The binder covers a mostly helical surface on a Ref family recombination enhancement nuclease from Xanthomonadaceae. That surface brings together two parts of the target chain: a helix near the C-terminus, and an earlier helix with the loop that follows it. Every structure and binding outcome described here is computed rather than measured.

The target sequence is: MKRGRSTGNQTVEEAAWIRDVKKIGCLCCMAKGYRWDEDGPLAEAHHLLSGGIRRGHLFTVGLCAWHHRGVKAVDGWSIPMHRRKLGPSLMDGSVTFRAAFGDDESLLGWQRELVKAHRRAAA

The starting design, a 65-residue minibinder, is: RRERRRRNFREALRELKEKGADVSEFEGLTSDEDINRALGKLMFIAMQVKNGPALVAFIAHIARQ

Structure prediction before any mutation:
């Protein structure tokens, strides 16, 4: 059974994390200067792995369909245009992706700071 | 509102520059659209400097103004 595709078996904290991650948007689009509002590609929760196994719902980062799955995410853009403007996807290989955007711990650290800022703005 | 965002944006650039980051491509940006595009890049840069998390938090705050 794969976990993390829904909020079904998640704790309240895990569900809140996934919700915030998706609402904040794709980290890699942001790194390239694209901050999508309500009409842009949605962020998906990408589960980070350790030894090939998901680490859990709190170890997720927001990536759009291009960065996460290598598919078209922006209407009207070709696949080469996605790669040129948004950088590599995970499907282009983990070495290439890490060279462009950093490793899992770096991205998770960035995601955590964004969630903190997001939650403070709501207070 | 725009004045506060522009002031905070320039503050973020100054802080990153003091920490050794190359922020030259962002100097002189004045439009809200240009600043909005720059903030994500600046957060990515901030994650790479010493004490970066505090700067990321500040830049993320600017992005929400």
């Amino acid at each position: 059974m794969k976990r993390g595709r829904s909020t079904g078996n998640q704790t309240v904290e895990e569900a809140a994390w996934i919700r915030d991650v998706k609402k904040i948007g794709c980290l890699c689009c942001m790194a390239k200067g694209y901050r999508w509002d309500e009409d842009g590609p949605l962020a998906e929760a990408h589960h980070l792995l350790s030894g090939g196994i998901r680490r859990g719902h709190l170890f997720t980062v927001g990536l759009c369909a291009w960065h996460h799955r290598g598919v078209k995410a922006v209407d009207g853009w070709s696949i080469p245009m996605h790669r040129r403007k948004l950088g590599p996807s995970l499907m282009d290989g983990s070495v290439t992706f890490r060279a462009a955007f950093g490793d899992d711990e770096s991205l998770l650290g960035w995601q955590r700071e964004l969630v903190k800022a997001h939650r403070r703005a709501a207070a | 509102r725009r004045e506060r965002r522009r002031r905070n944006f320039r503050e973020a650039l100054r802080e990153l520059k003091e920490k050794g980051a190359d922020v030259s491509e962002f100097e002189g940006l004045t439009s809200d659209e240009d600043i909005n595009r720059a903030l994500g890049k600046l957060m990515f840069i901030a994650m790479q400097v010493k004490n970066g998390p505090a700067l990321v938090a500040f830049i993320a705050h600017i992005a929400r103004q």

The binder presents its second and third helices to the target. From the second, Lys41, Met43, Phe44 and Met47 meet target residues including Met30, Ala31, Phe101 and Trp110. From the third, Pro53, Val56 and Arg64 lie along the target's C-terminal helix, from Glu113 to Ala121. Each candidate is built on the running best, initially this design, and is compared with it.

With Arg37→Trp in place, the binder is predicted to underperform the running best. Arg37, on the binder's second helix, only grazes Gly33 in the target loop. The candidate has no reliable pose, and so slight an original contact does little to explain the loss.

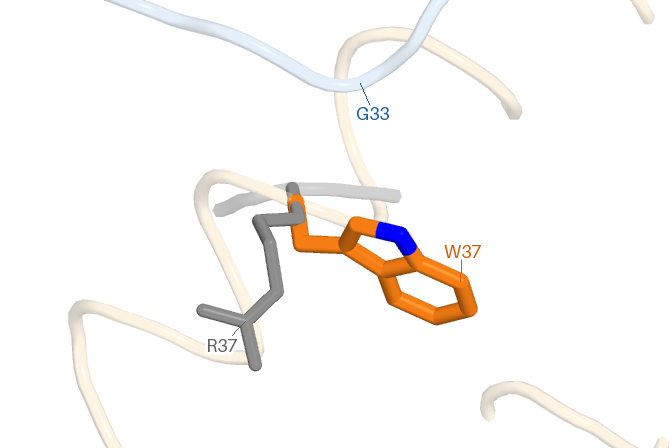
Arg37→Trp beside target Gly33, with the old side chain in gray, the new one in orange and target residues in blue, as in every close-up. These views use one predicted model apiece and draw its polar contacts as dashes; a bond that most other predictions lack is treated as absent in the text.

Modelled binding after Phe44→Leu moves downward. Phe44, also on the second helix, rests against the target's Ala31, Phe101 and Trp110, and the leucine version cannot be placed with confidence. Leucine is hydrophobic but lacks a flat ring, which may matter beside two aromatic neighbors.

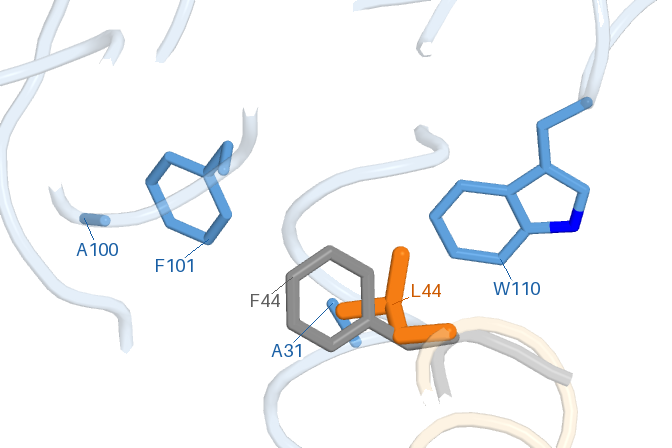
Phe44→Leu laid onto the earlier pose, near target Ala31, Phe101 and Trp110.

Given Phe44→Trp, the binder is expected to engage the target less readily. The side chain remains aromatic, yet no dependable pose emerges. The fused rings of tryptophan may be too large for the space between target Ala31, Phe101 and Trp110.

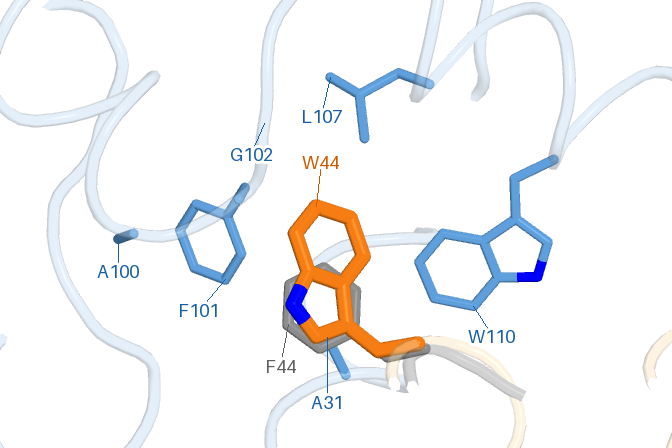
Phe44→Trp laid onto the earlier pose, among target Ala31, Phe101, Leu107 and Trp110.

Computationally, the binder carrying Met47→Ala compares unfavorably with the running best. Met47 extends from the second helix onto target Gly109 and Trp110. A methyl group would cover much less of that tryptophan, a plausible reason why the candidate's placement becomes uncertain.

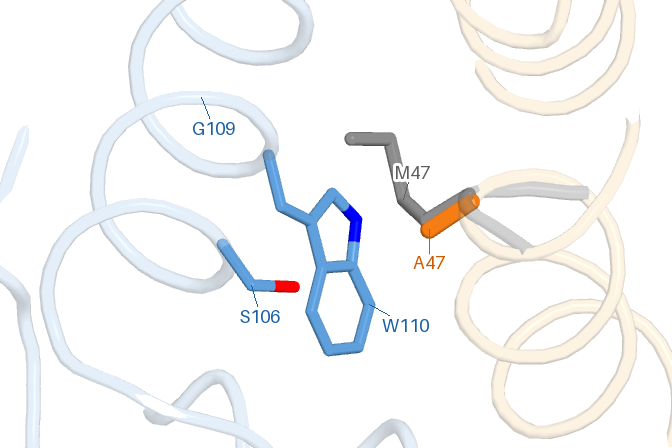
Met47→Ala laid onto the earlier pose, near target Ser106, Gly109 and Trp110.

With Arg37→Phe, the binder appears in the model to fall short of the running best. The light touch on target Gly33 again gives way to an unresolved pose. Since both aromatic replacements fare worse, this peripheral position may prefer a flexible, polar side chain.

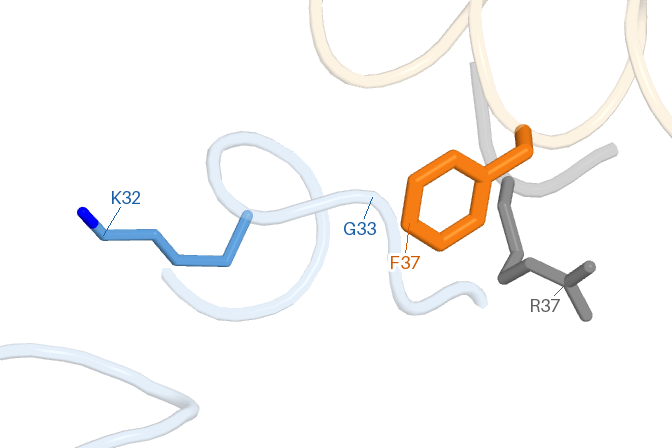
Arg37→Phe beside target Lys32 and Gly33.

After Lys41→Leu + Met43→Phe + Pro53→Glu, predicted binding declines. In the running best, Lys41 lies against target Lys32 and Gly33 and shares a backbone hydrogen bond with Met30. Met43 covers target Trp110 and Leu114, and Pro53 meets Glu113. The candidate yields no trustworthy pose. A glutamate near Glu113 could be repelled, or a rigid ring could crowd position 43, but the changes cannot be judged separately.

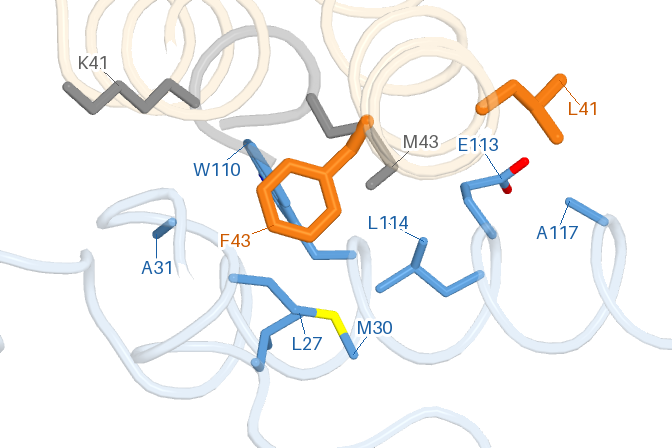
Met43→Phe and Lys41→Leu, with target Met30, Ala31, Trp110 and Leu114.

Bearing Phe44→Val, the binder is predicted to bind less readily. Its position on the target is no longer well defined. Short, β-branched valine probably cannot span target Ala31, Phe101 and Trp110 as the ring does, and it is also less favorable in a helix.

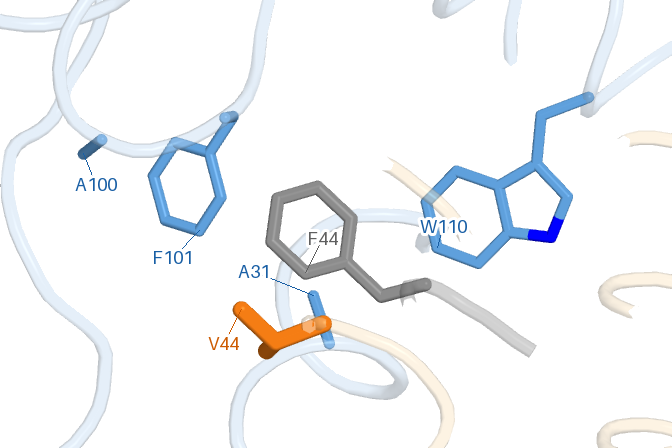
Phe44→Val near target Ala31, Phe101 and Trp110.

In the calculation, the binder carrying Met47→Leu compares favorably, and it becomes the running best. Leucine keeps methionine's contact with target Trp110 but gives up Gly109. Elsewhere, binder Arg64 settles against target Ala117, while Pro53 loses its contact with Glu113. Leucine may supply enough nonpolar bulk for the tryptophan with less flexibility to surrender on binding.

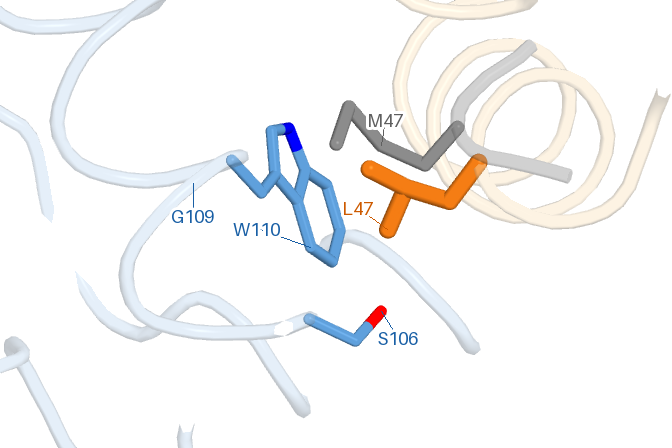
Met47→Leu near target Ser106, Gly109 and Trp110.

With His61→Glu in place, the binder is computed to trail the running best. His61, on the third helix, merely brushes target Ala117, and the glutamate version has no settled pose. The contacts offer no clear cause.

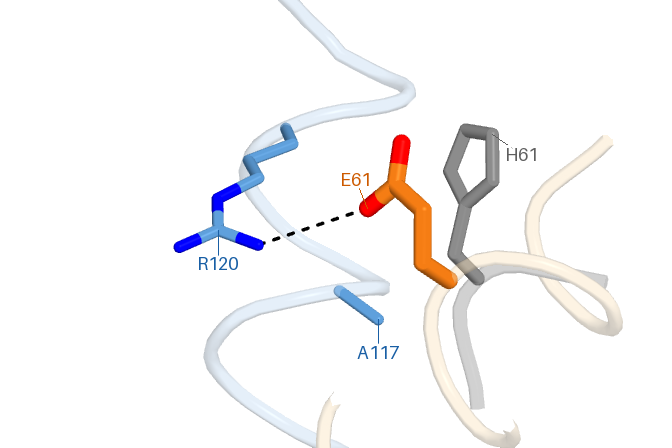
His61→Glu near target Ala117 and Arg120.

Per the model, binding after Lys41→Gln moves upward, and the change is retained. Glutamine preserves the backbone hydrogen bond to target Met30 and the packing against Lys32 and Gly33, so the contacts alone do not explain the gain. Removing a positive charge beside the target's Lys32 may ease repulsion.

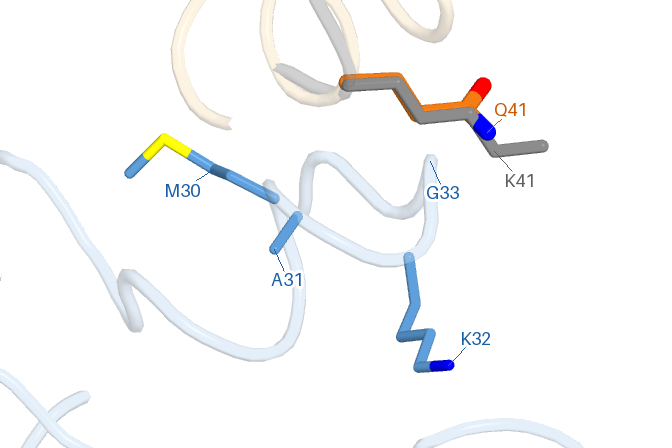
Lys41→Gln alongside target Met30, Ala31, Lys32 and Gly33.

Given Ala60→Leu + His61→Arg + Arg64→Ser, the binder is expected to bind far less readily. All three positions are on the third helix. Beforehand, Ala60 sits against target Leu114 and His61 skims Ala117, while Arg64 rests on Ala117 and His118 and hydrogen-bonds to the histidine. Afterward, no pose is credible. Crowding at position 60 and lost reach at position 64 are both possible, though neither is isolated.

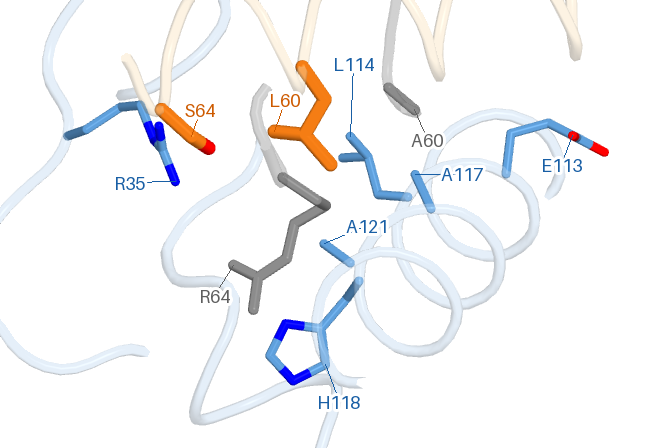
Ala60→Leu and Arg64→Ser, facing target Leu114, Ala117, His118 and Ala121.

Computationally, the binder carrying Phe44→Gly compares very unfavorably with the running best. Glycine leaves no side chain to meet target Ala31, Phe101 or Trp110, and it tends to loosen helices. Either effect could account for the absence of a reliable pose.

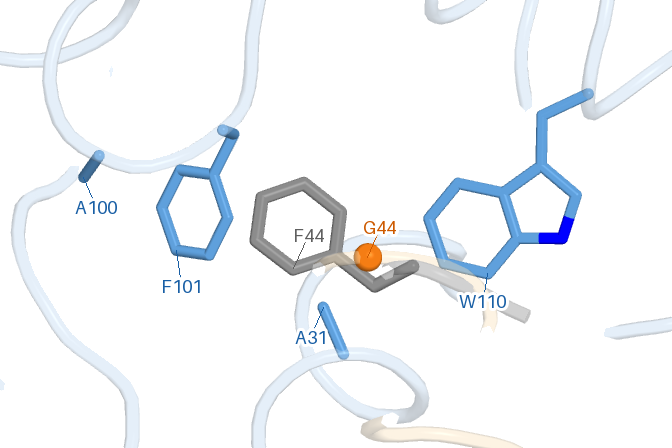
Phe44→Gly near target Ala31, Phe101 and Trp110.

With Val56→Leu, the binder is predicted to outbind the running best by a wide margin, and takes its place. From the third helix, valine reaches only target Glu113, whereas leucine also reaches Trp110. Binder Ala63 additionally comes to rest on target Trp36. The longer side chain probably helps enclose Trp110, which both interface helices now contact.

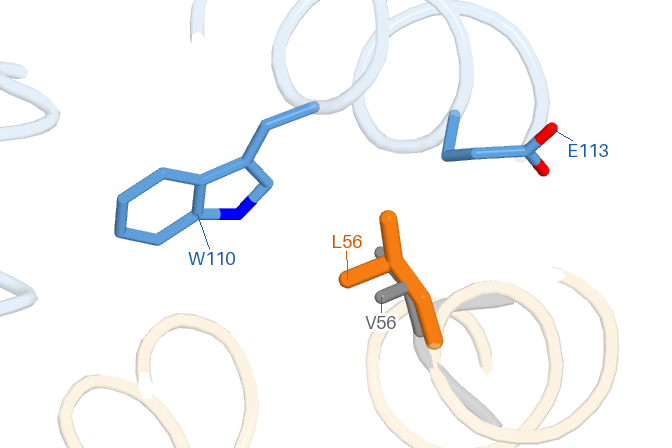
Val56→Leu beside target Trp110 and Glu113.

Modelled binding after Met43→Ala drops steeply. Methionine bridges target Trp110 and Leu114 from the second helix, and without it the binder has no secure placement. Alanine suits a helix well, so lost hydrophobic packing is the likelier cause.

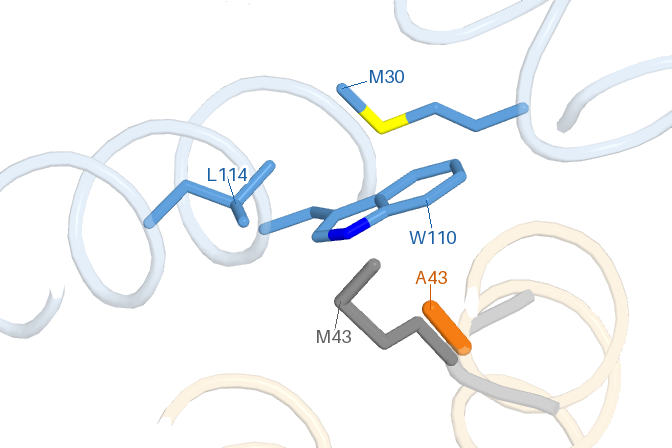
Met43→Ala laid onto the earlier pose, near target Met30, Trp110 and Leu114.

Bearing Leu47→Ala, the binder is predicted to bind much less readily. Alanine still touches target Trp110, as leucine does, and gains a backbone hydrogen bond to Ser106. Binder Asn36 forms hydrogen bonds with target Arg35, but binder Arg5 brings a like charge close to that arginine, and Ala63 leaves target Trp36. The new polar contacts apparently cannot offset these costs and the thinner covering of Trp110.

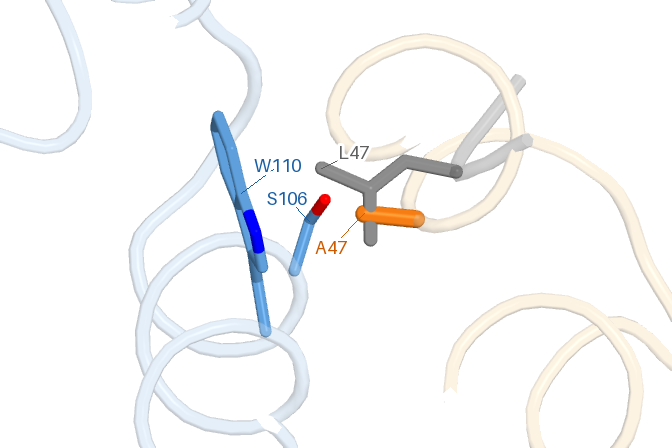
Leu47→Ala near target Ser106 and Trp110.

In the calculation, the binder carrying Phe44→Ile fares far worse than the running best. No firm pose replaces the ring's packing on target Ala31, Phe101 and Trp110. Together with the leucine and valine results, this suggests that hydrophobicity alone does not satisfy the site.

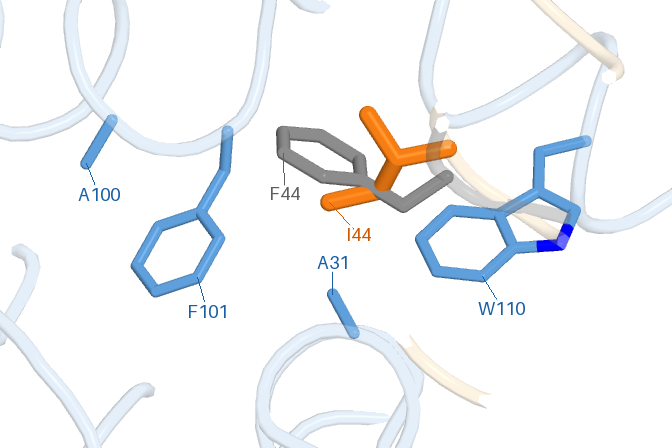
Phe44→Ile near target Ala31, Phe101 and Trp110.

With Leu56→Phe in place, the modelled binder falls well below the running best. Leucine fits against target Trp110 and Glu113, whereas the phenylalanine version cannot be positioned reliably. The space seems to reward more reach than valine offers without accommodating a rigid ring.

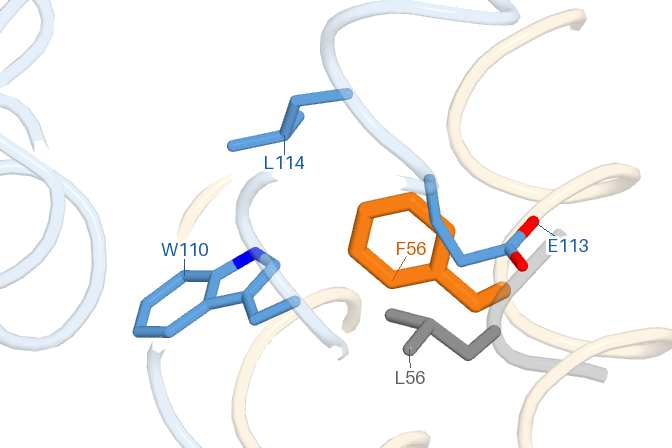
Leu56→Phe beside target Trp110, Glu113 and Leu114.

Per the model, binding after Phe44→His + Pro53→Gln + Arg64→Phe rises, and all three changes are carried forward. His44 keeps phenylalanine's packing on target Ala31, Phe101 and Trp110 and adds a hydrogen bond to the Phe101 backbone. Gln53 hydrogen-bonds to target Glu113, where proline has no steady contact. Phe64 gives up arginine's hydrogen bond to target His118, but stays against Ala117 and His118 and extends onto Ile24 and Leu114. Each change is chemically plausible, particularly a flat ring at position 44 that can also donate a hydrogen bond, but the gain belongs to the set.

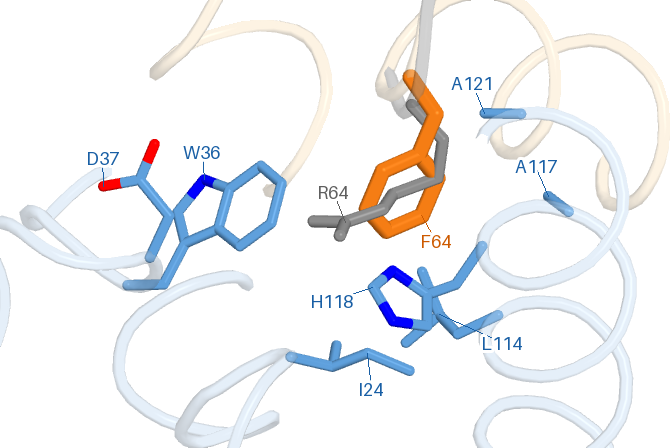
Arg64→Phe among target Ile24, Trp36, Leu114, Ala117 and His118.

Given Gly40→Thr + Ala60→Lys + Ala63→Leu, the binder is expected to bind far less readily. In the running best, Gly40 on the second helix lightly touches target Met30, Ala31, Trp36 and Trp110. Ala60 grazes target Glu113, Leu114 and Ala117, and Ala63 rests on Trp36. Enlarging all three leaves no convincing pose, perhaps because the added bulk holds the helices away from the target. Which change is responsible remains unknown.

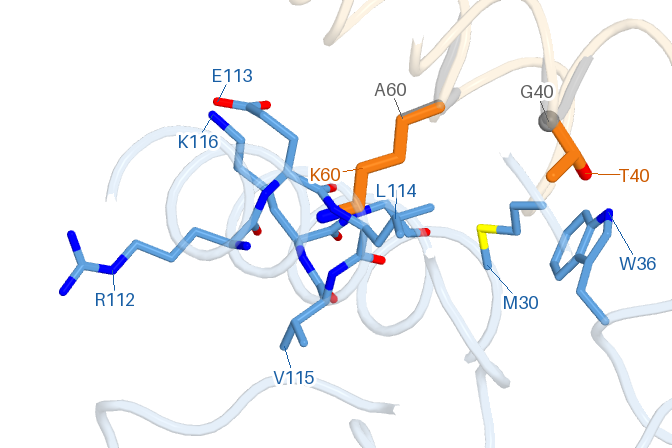
Gly40→Thr and Ala60→Lys laid onto the earlier pose, near target Met30, Trp36, Glu113, Leu114 and Ala117.

The best design overall carries Lys41→Gln + Phe44→His + Met47→Leu + Pro53→Gln + Val56→Leu + Arg64→Phe. It is predicted to bind far better than the starting design, with a confidently modelled interface.

Its sequence is: RRERRRRNFREALRELKEKGADVSEFEGLTSDEDINRALGQLMHIALQVKNGQALLAFIAHIAFQ

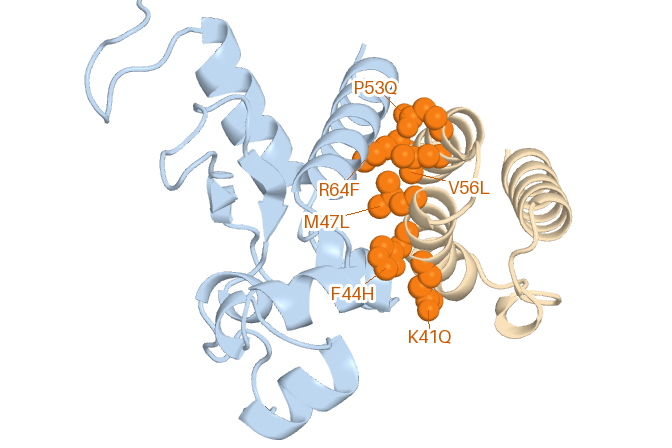
The whole final complex, with the target in pale blue, the binder in pale orange and side chains that differ from the start as orange spheres.

The predictions favor a binder that surrounds target Trp110 with side chains of well-matched size. Methionine at binder position 43 and leucine at 47 and 56 provide the nonpolar packing. Position 44 appears to need a single flat ring against target Ala31, Phe101 and Trp110, either phenylalanine or, in the best combination, histidine. Around this core, the predictions favor neutral glutamine at 41 beside target Lys32. With support only from a combined change, they also favor glutamine at 53 opposite target Glu113 and phenylalanine at 64 against Ile24, Leu114, Ala117 and His118.

The same predictions argue against alanine at binder positions 43 and 47, against glycine, branched aliphatic residues or tryptophan at 44, against large aromatic residues at 37, against phenylalanine at 56 and against glutamate at 61. Positions 40, 60 and 63 are probably best kept small, although larger residues there are tested only alongside other changes.